Nanobody mutations against a 4-carboxymuconolactone decarboxylase

The surface this nanobody covers, on a 4-carboxymuconolactone decarboxylase from Rhodobacterales, consists mainly of a short loop between two helices and the neighbouring end of the C-terminal helix. It offers exposed backbone, some hydrophobic side chains and several charges. All structures and effects on binding described here come from computation, with no experiment behind them.

Target: MSERMKQGMATRRRVLGNAHVDRAEAAKDGFDAPFQEMITEAAWGHVWSRGTITDRERSMLTIALLAGLGNDAELALHVRATANTGASREDVLEALMHVAIYAGVPRANHAIGIAKRTFEEMGAA

Starting nanobody: EVQLLESGGGLVQPGGSLRLSCAASGRPLSNYEVGWFRQAPGKGREFVATIRWNGKNTYYGDSVKGRFTISRDNSKNTAYLQMNSLRAEDTAVYYCAAGGNLGYKYPNENLIHYWGQGTQVTVSS

Modelled complex:
């Protein structure tokens, strides 16, 4: 395993949590393994592992992009990931306010709904 | 910015009780997880307790579980630590902390956004 791959997997587990990564690794097979290895190195090894900005700041950027693109499942995942990245409910709101300006109020309103439900679900566990 | 001010510390006999308060100003504490940490002379900072933004979930360090209770009153922008059955080893400076997702797991101090200045608790005969 390359150093970049090792770093990428460590960062992925730090940000998304071990339980999530364990499920994703268990579901991986010969069809998607090359894709999963590529994103582990690229997303987690090259981008998320950079120290230029914090995990908290990266969470805000990621949440804004996913909300603006309408990717509900990944948005919920990354709102949940704030438990590991340190972004607060206030940080998430600020990111979604940017979505309202640059991607549209209906997108942001929908994403706020997802964030609210996700925060409530985290408290129930 | 959130500014945190602890109060309620003091001198107390073993077996006694104290209630610490953490008053927040600047912005609402309701968007933040709140925690208490403590530091005894010559020791590292120790996790004491955390509470979720909505007050529904709490987590305690093993050394204080069953004796300490964390609570919050978002309408007063304040969090509390009720300390019962105090022991000499509870003597420390107690710090209030606010950040994202502190009440879900053992908090990483690096993810805390705001710290109070601390209040001294001394348990002595």
């Amino acid at each position: 395993m390359s150093e970049r791959m090792k770093q990428g997997m460590a960062t992925r587990r730090r940000v998304l949590g071990n339980a999530h990564v364990d499920r994703a690794e268990a579901a991986k097979d010969g069809f998607d393994a090359p894709f999963q290895e590529m994103i582990t190195e690229a997303a987690w090894g090259h981008v998320w592992s950079r120290g230029t900005i914090t995990d908290r700041e990266r969470s805000m950027l990621t949440i804004a992009l996913l909300a603006g693109l309408g990717n509900d499942a990944e948005l919920a995942l990354h709102v949940r990931a704030t438990a590991n990245t340190g972004a607060s409910r206030e940080d998430v709101l600020e990111a979604l306010m940017h979505v309202a300006i640059y991607a549209g109020v209906p997108r942001a309103n929908h994403a706020i709904g997802i964030a609210k439900r996700t925060f409530e679900e985290m408290g129930a566990a | 910015e959130v500014q945190l001010l602890e109060s309620g510390g003091g001198l107390v006999q073993p077996g006694g009780s104290l209630r610490l308060s953490c008053a927040a100003s600047g912005r609402p504490l309701s968007n933040y997880e709140v925690g208490w940490f403590r530091q005894a002379p010559g020791k590292g900072r120790e996790f004491v307790a955390t509470i979720r933004w909505n007050g529904k979930n709490t987590y305690y360090g093993d050394s204080v579980k069953g004796r300490f209770t964390i609570s919050r009153d978002n309408s007063k922008n304040t969090a509390y630590l009720q300390m019962n059955s105090l022991r000499a080893e509870d003597t420390a400076v107690y710090y209030c902390a606010a950040g994202g997702n502190l009440g879900y797991k053992y908090p990483n101090e690096n993810l805390i956004h705001y710290w109070g200045q601390g209040t001294q608790v001394t348990v002595s005969s």

Numbering is sequential along each chain, with no antibody scheme applied. Initially, the binder's CDR1 sits against target R89 and E90, CDR2 reaches target F119 to G123, and CDR3 meets target R56, T82, A83 and G86. Every mutation is in the binder and is made on the incumbent, the best design so far.

1. N57->Q with L102->G ranks better and becomes the incumbent. In CDR2, Q57 keeps the hydrogen bond to the target's G123 backbone. In CDR3, G102 grazes target A83, where leucine had no stable contact, and binder N101 now rests against target S88. Dropping the leucine may let CDR3 settle, but neither mutation is tested alone.

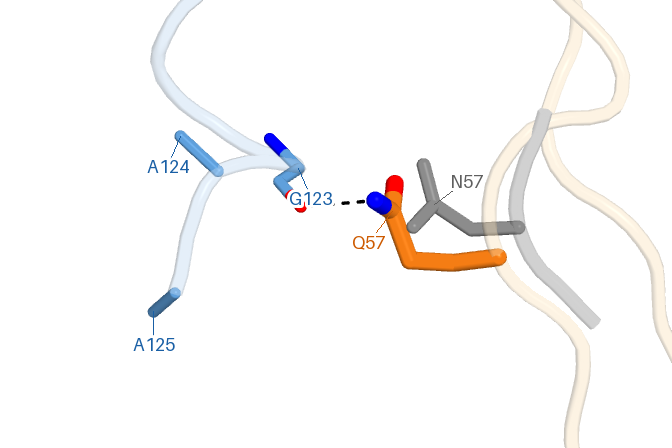
N57->Q beside target G123, A124 and A125, with the old side chain gray, the new one orange and target residues blue. These views use one predicted model apiece and draw its polar contacts as dashes; the discussion ignores those that don't recur across predictions.

2. E33->A, R52->N, Q57->N and G102->L together score below the incumbent. N52 loses arginine's hydrogen bond to the target's F119 backbone, N57 only brushes M122 and G123, and binder N101 loses its bonds to target T82 and A87. Position 33 has no stable contact either way. The shorter CDR2 side chains seem to fall short here.

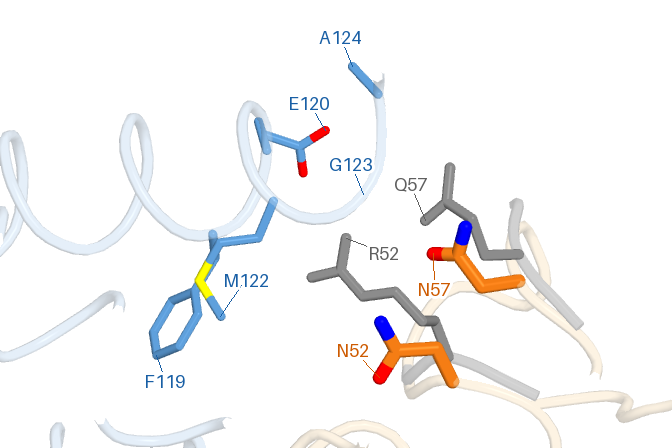
R52->N and Q57->N near target F119, M122 and G123.

3. R52->S, G100->I, N101->E and L111->H rank far lower, and the complex cannot be modelled reliably. Binder N101 had hydrogen-bonded to target T82 and A87, while G100 lay beside the target's G86 to S88 loop. Adding charge and bulk there could be disruptive, though the other two mutations also alter contact residues.

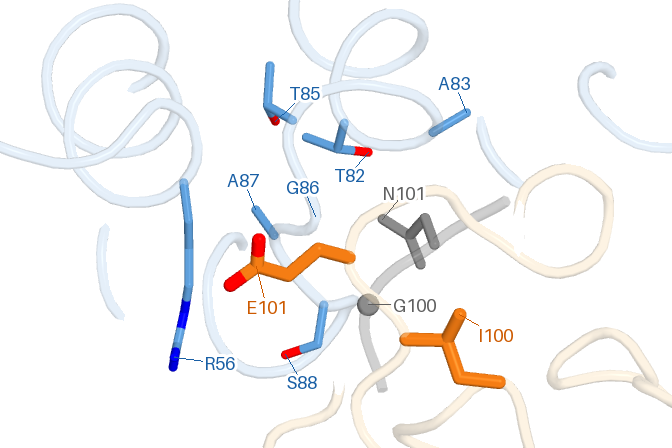
N101->E and G100->I overlaid on the earlier pose, near target T82, G86, A87 and S88.

4. Y32->L plus G102->P comes out behind in the prediction. The CDR1 tyrosine lay against target S88 and E90 and hydrogen-bonded to E90; leucine lacks the hydroxyl and hardly reaches either. Binder R27 and N31 also lose contacts, while P102 makes no lasting one. New CDR3 contacts with target A83 and T85 apparently do not compensate.

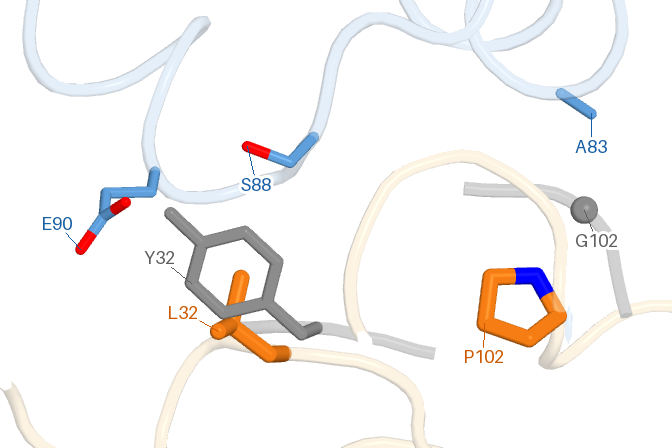
Y32->L and G102->P with target A83, S88 and E90.

5. G102->F with K105->R scores about level, so the incumbent stays. R105 hydrogen-bonds to target N84 and the A83 backbone, where lysine had no stable contact. However, F102 finds no partner and binder N101 loses its packing against target T82, so gains and losses may cancel.

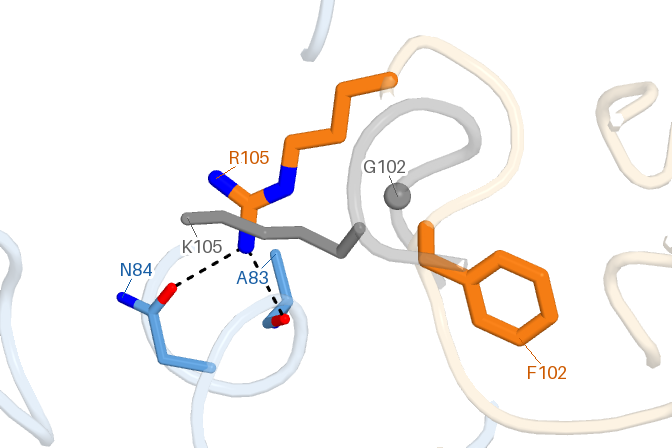
K105->R and G102->F near target A83 and N84, with the old binder overlaid on the new pose.

6. S30->D and H113->S score far below the incumbent, leaving no trustworthy model of the complex. At the end of CDR3, H113 had leaned on target R56 and S88 and hydrogen-bonded to the G86 backbone, a span serine probably cannot cover. S30 only grazed target R89, but the aspartate could share the blame.

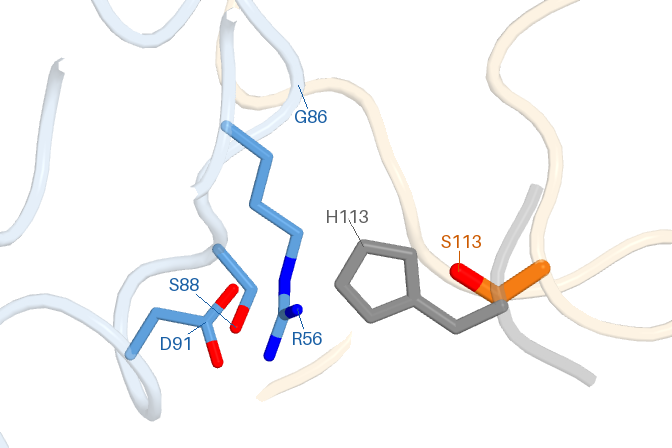
H113->S near target R56, G86, S88 and D91.

7. N101->H alone ranks worse. Histidine keeps the backbone-to-backbone bond with target A87 and lies against F119 and M122, but gives up asparagine's other hydrogen bonds, to T82 and A87. Binder R52 shifts its bond from the target's F119 backbone to that of M122. In this setting, the ring seems a poor trade for the small amide.

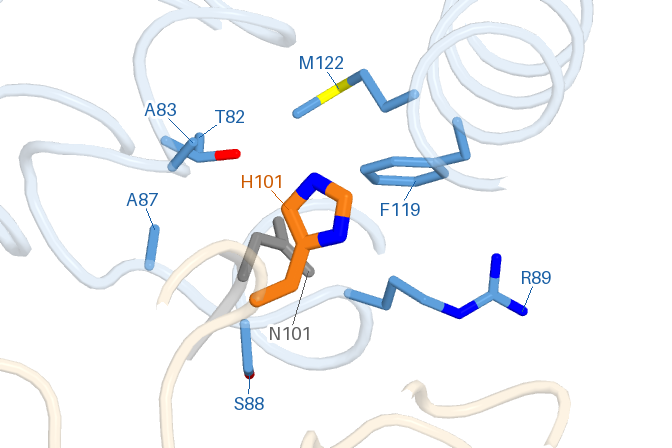
N101->H among target T82, A87, F119 and M122.

8. R27->K with G100->K ranks far worse, with no dependable placement on the target. Binder R27 had formed a salt bridge with target E90, which lysine could in principle keep. That makes crowding at position 100, beside the target loop, the likelier problem, though this is an inference.

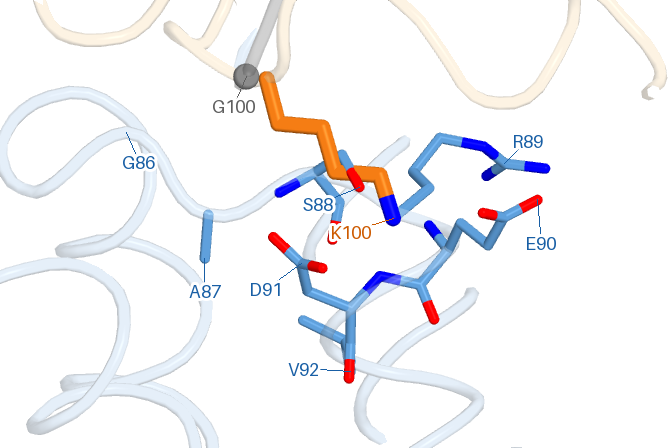
G100->K overlaid on the earlier pose, beside target G86 to V92.

9. R27->Q, G100->R, N101->G and G102->V come out far behind in the prediction, and the binding mode is unresolved. Glutamine cannot form the salt bridge with target E90, and glycine has no side chain to offer T82. All three variants that enlarge binder G100 fare badly, though each carries other mutations.

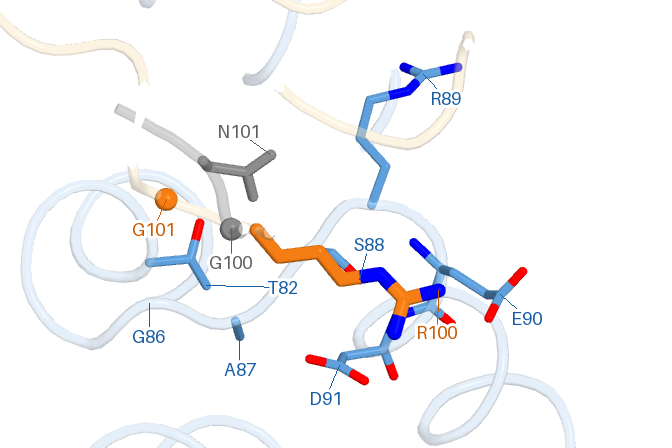
N101->G and G100->R overlaid on the earlier pose, near target T82, G86, A87 and S88.

10. L111->P scores far above the incumbent and replaces it. Proline rests against target G86 just as leucine did, so its own contact does not explain the gain. Elsewhere, binder N101 adds a hydrogen bond to the target's R89 backbone, while binder R52 and W53 shift toward target M122. Proline restricts backbone motion and may hold CDR3 in a suitable shape.

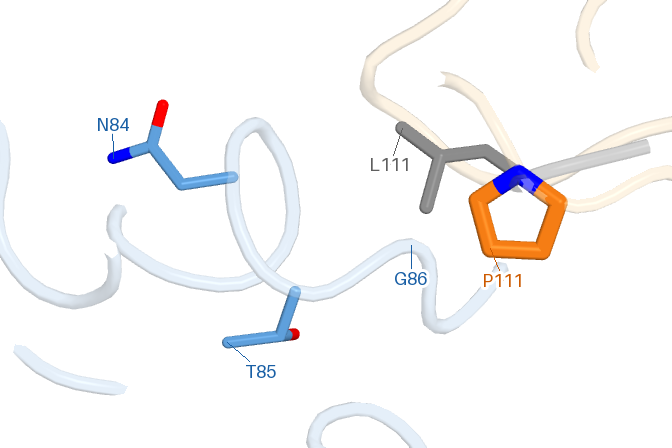
L111->P beside target N84, T85 and G86.

11. Y32->I, W53->Y, N101->V and P111->M rank far lower, and no reliable complex emerges. Isoleucine and valine cannot make the side-chain hydrogen bonds to target E90 and T82. Tyrosine offers less surface than the tryptophan that spanned target R89, F119 and M122, and the proline is gone. Any of these could matter.

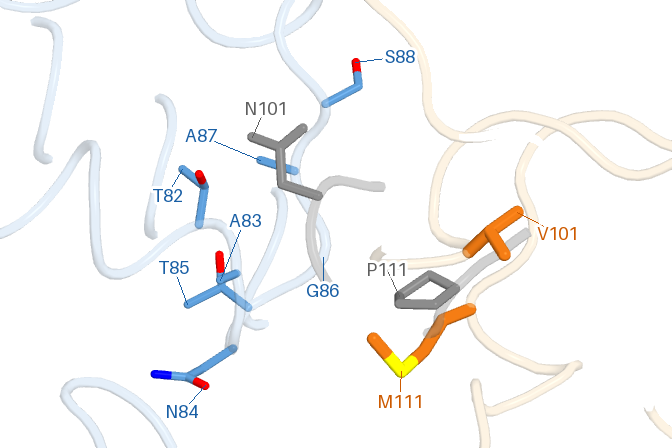
N101->V and P111->M overlaid on the earlier pose, along target T82 to S88.

12. N101->H with Y104->K scores far below the incumbent. H101 keeps a hydrogen bond to target T82 and adds contact with A83, F119 and M122, but the bonds to the A87 and R89 backbone disappear. Position 104 has no stable contact before or after, so nothing there appears to offset that loss.

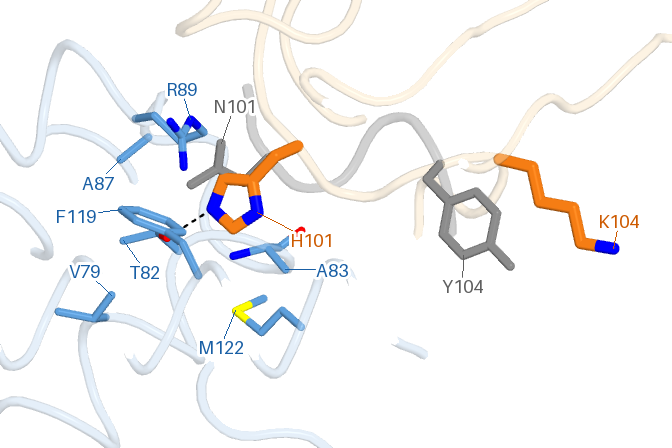
N101->H and Y104->K with target T82, A83, A87, R89, F119 and M122.

13. S30->F, N31->Y, N101->Y and K105->R rank far worse. F30 gains a backbone hydrogen bond and packing with target R89, but Y31 loses both of asparagine's bonds to that residue, lying instead against E90 and L93. Y101 touches target A83 and M122 without any hydrogen bonds, and R105 finds no partner. Aromatic bulk seems not to replace these polar contacts.

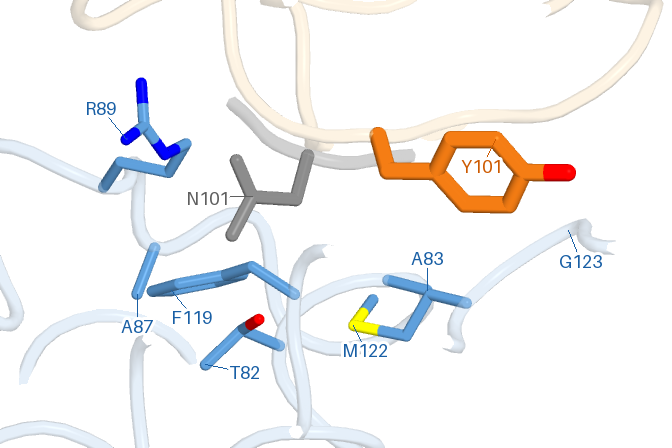
N101->Y near target T82, A83, A87 and M122.

14. S30->P plus N31->D comes out far behind in the prediction, with the binder's position uncertain. N31 had bonded twice to target R89 and pressed against E90. Aspartate might suit the arginine, but it brings negative charge next to the glutamate, and proline may distort CDR1.

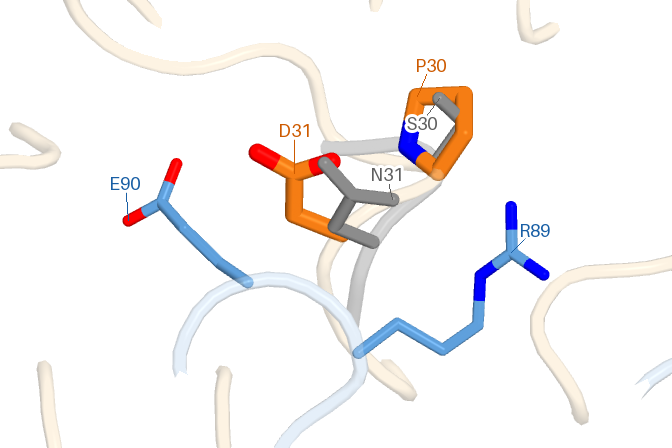
N31->D and S30->P overlaid on the earlier pose, near target R89 and E90.

15. Y32->L alone ranks far lower. The hydrogen bond to target E90 goes, and leucine only skims S88 and E90. As in variant 4, binder R27 loses its packing against E90 and N31 its backbone bond with R89. The tyrosine appears to brace its CDR1 neighbours as well as making its own contacts.

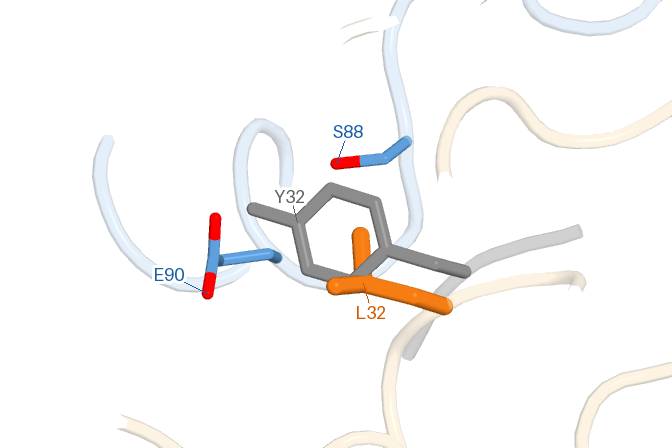
Y32->L beside target S88 and E90.

16. S30->D, R52->L, W53->Y and Y106->N score far below the incumbent and yield no credible arrangement. Leucine cannot supply arginine's hydrogen bond to the target's M122 backbone, and the ring at 53 shrinks. Y106 had only grazed target A83 and N84. S30->D and W53->Y each recur from an earlier loss, but neither is isolated.

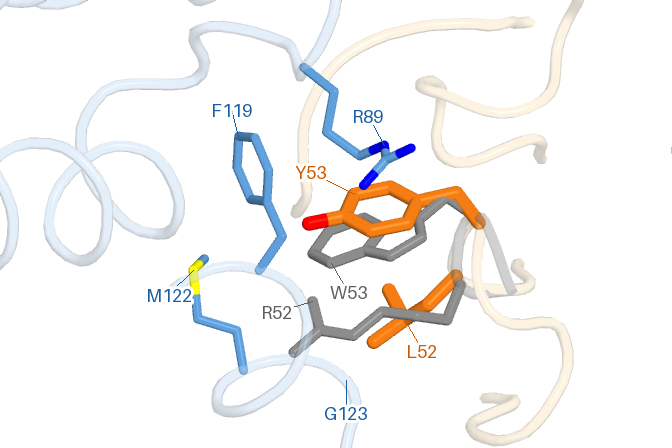
W53->Y and R52->L overlaid on the earlier pose, near target R89, F119, M122 and G123.

17. E33->A, R52->N, N101->H and Y104->K together rank higher and become the incumbent. N52 bonds to the target's G123 backbone in place of M122. H101 bonds to target T82 and nestles against A83, R89, F119 and M122, while K104 now hydrogen-bonds to N84 and the A83 backbone. Only E33->A and R52->N separate this from variant 12, yet that pair was part of the loss in variant 2. The smaller residues may make room for histidine, letting lysine reach the target.

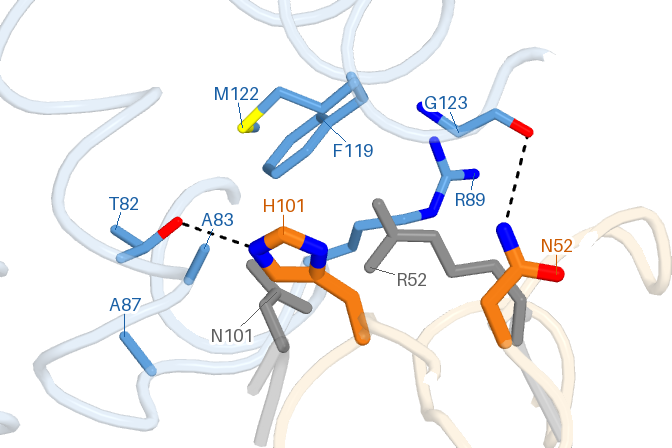
N101->H and R52->N with target T82, A83, R89, F119, M122 and G123.

18. N110->I ranks about the same, and the incumbent is kept. This CDR3 asparagine only brushed target A83, and isoleucine makes no stable contact, consistent with a peripheral position.

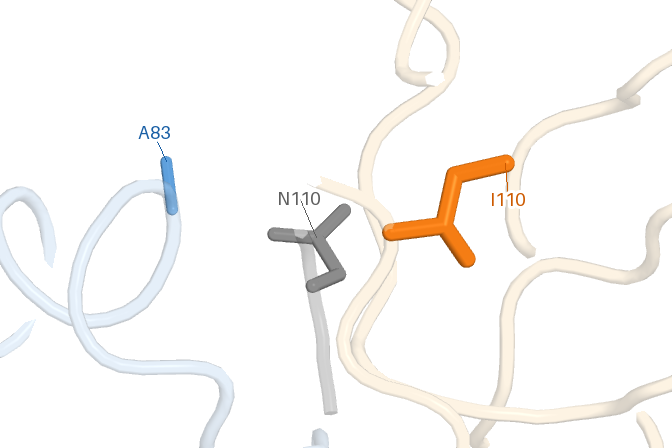
N110->I near target A83.

The best design is variant 17, which ranks far better than the start and has a confidently predicted interface. It carries E33->A, R52->N, N57->Q, N101->H, L102->G, Y104->K and L111->P.

Final nanobody: EVQLLESGGGLVQPGGSLRLSCAASGRPLSNYAVGWFRQAPGKGREFVATINWNGKQTYYGDSVKGRFTISRDNSKNTAYLQMNSLRAEDTAVYYCAAGGHGGKKYPNENPIHYWGQGTQVTVSS

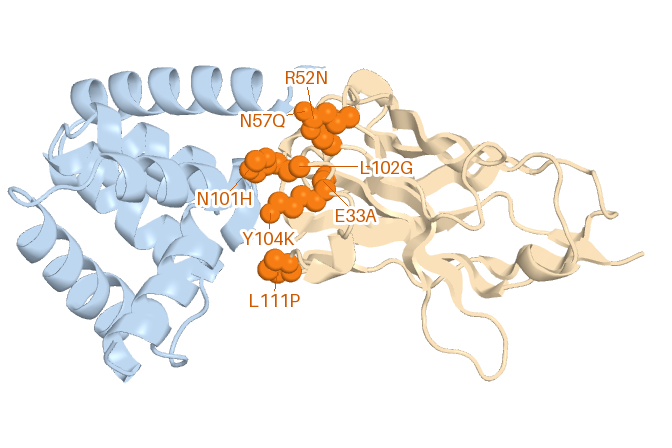
The final complex, with the target pale blue, the binder pale orange and side chains that differ from the start as orange spheres.

Against target R89 and E90, the predictions favor a polar CDR1: tyrosine at binder position 32, the best-supported requirement, with asparagine at 31 and arginine at 27. Toward the target's C-terminus, they favor keeping the broad ring of W53 against R89 and F119, with amides at 52 and 57 bonding to exposed backbone.

In CDR3, they favor proline at 111, the one mutation that improves the ranking alone, and keeping H113 against target R56 and G86. Position 101 does best with a compact side chain that hydrogen-bonds to target T82. Asparagine serves, while histidine comes out ahead only alongside A33, N52 and K104, so these four are best transferred together.

The predictions argue against leucine at 32 and, less firmly because other mutations were present, against bulk at 100, aspartate at 30 and tyrosine at 53.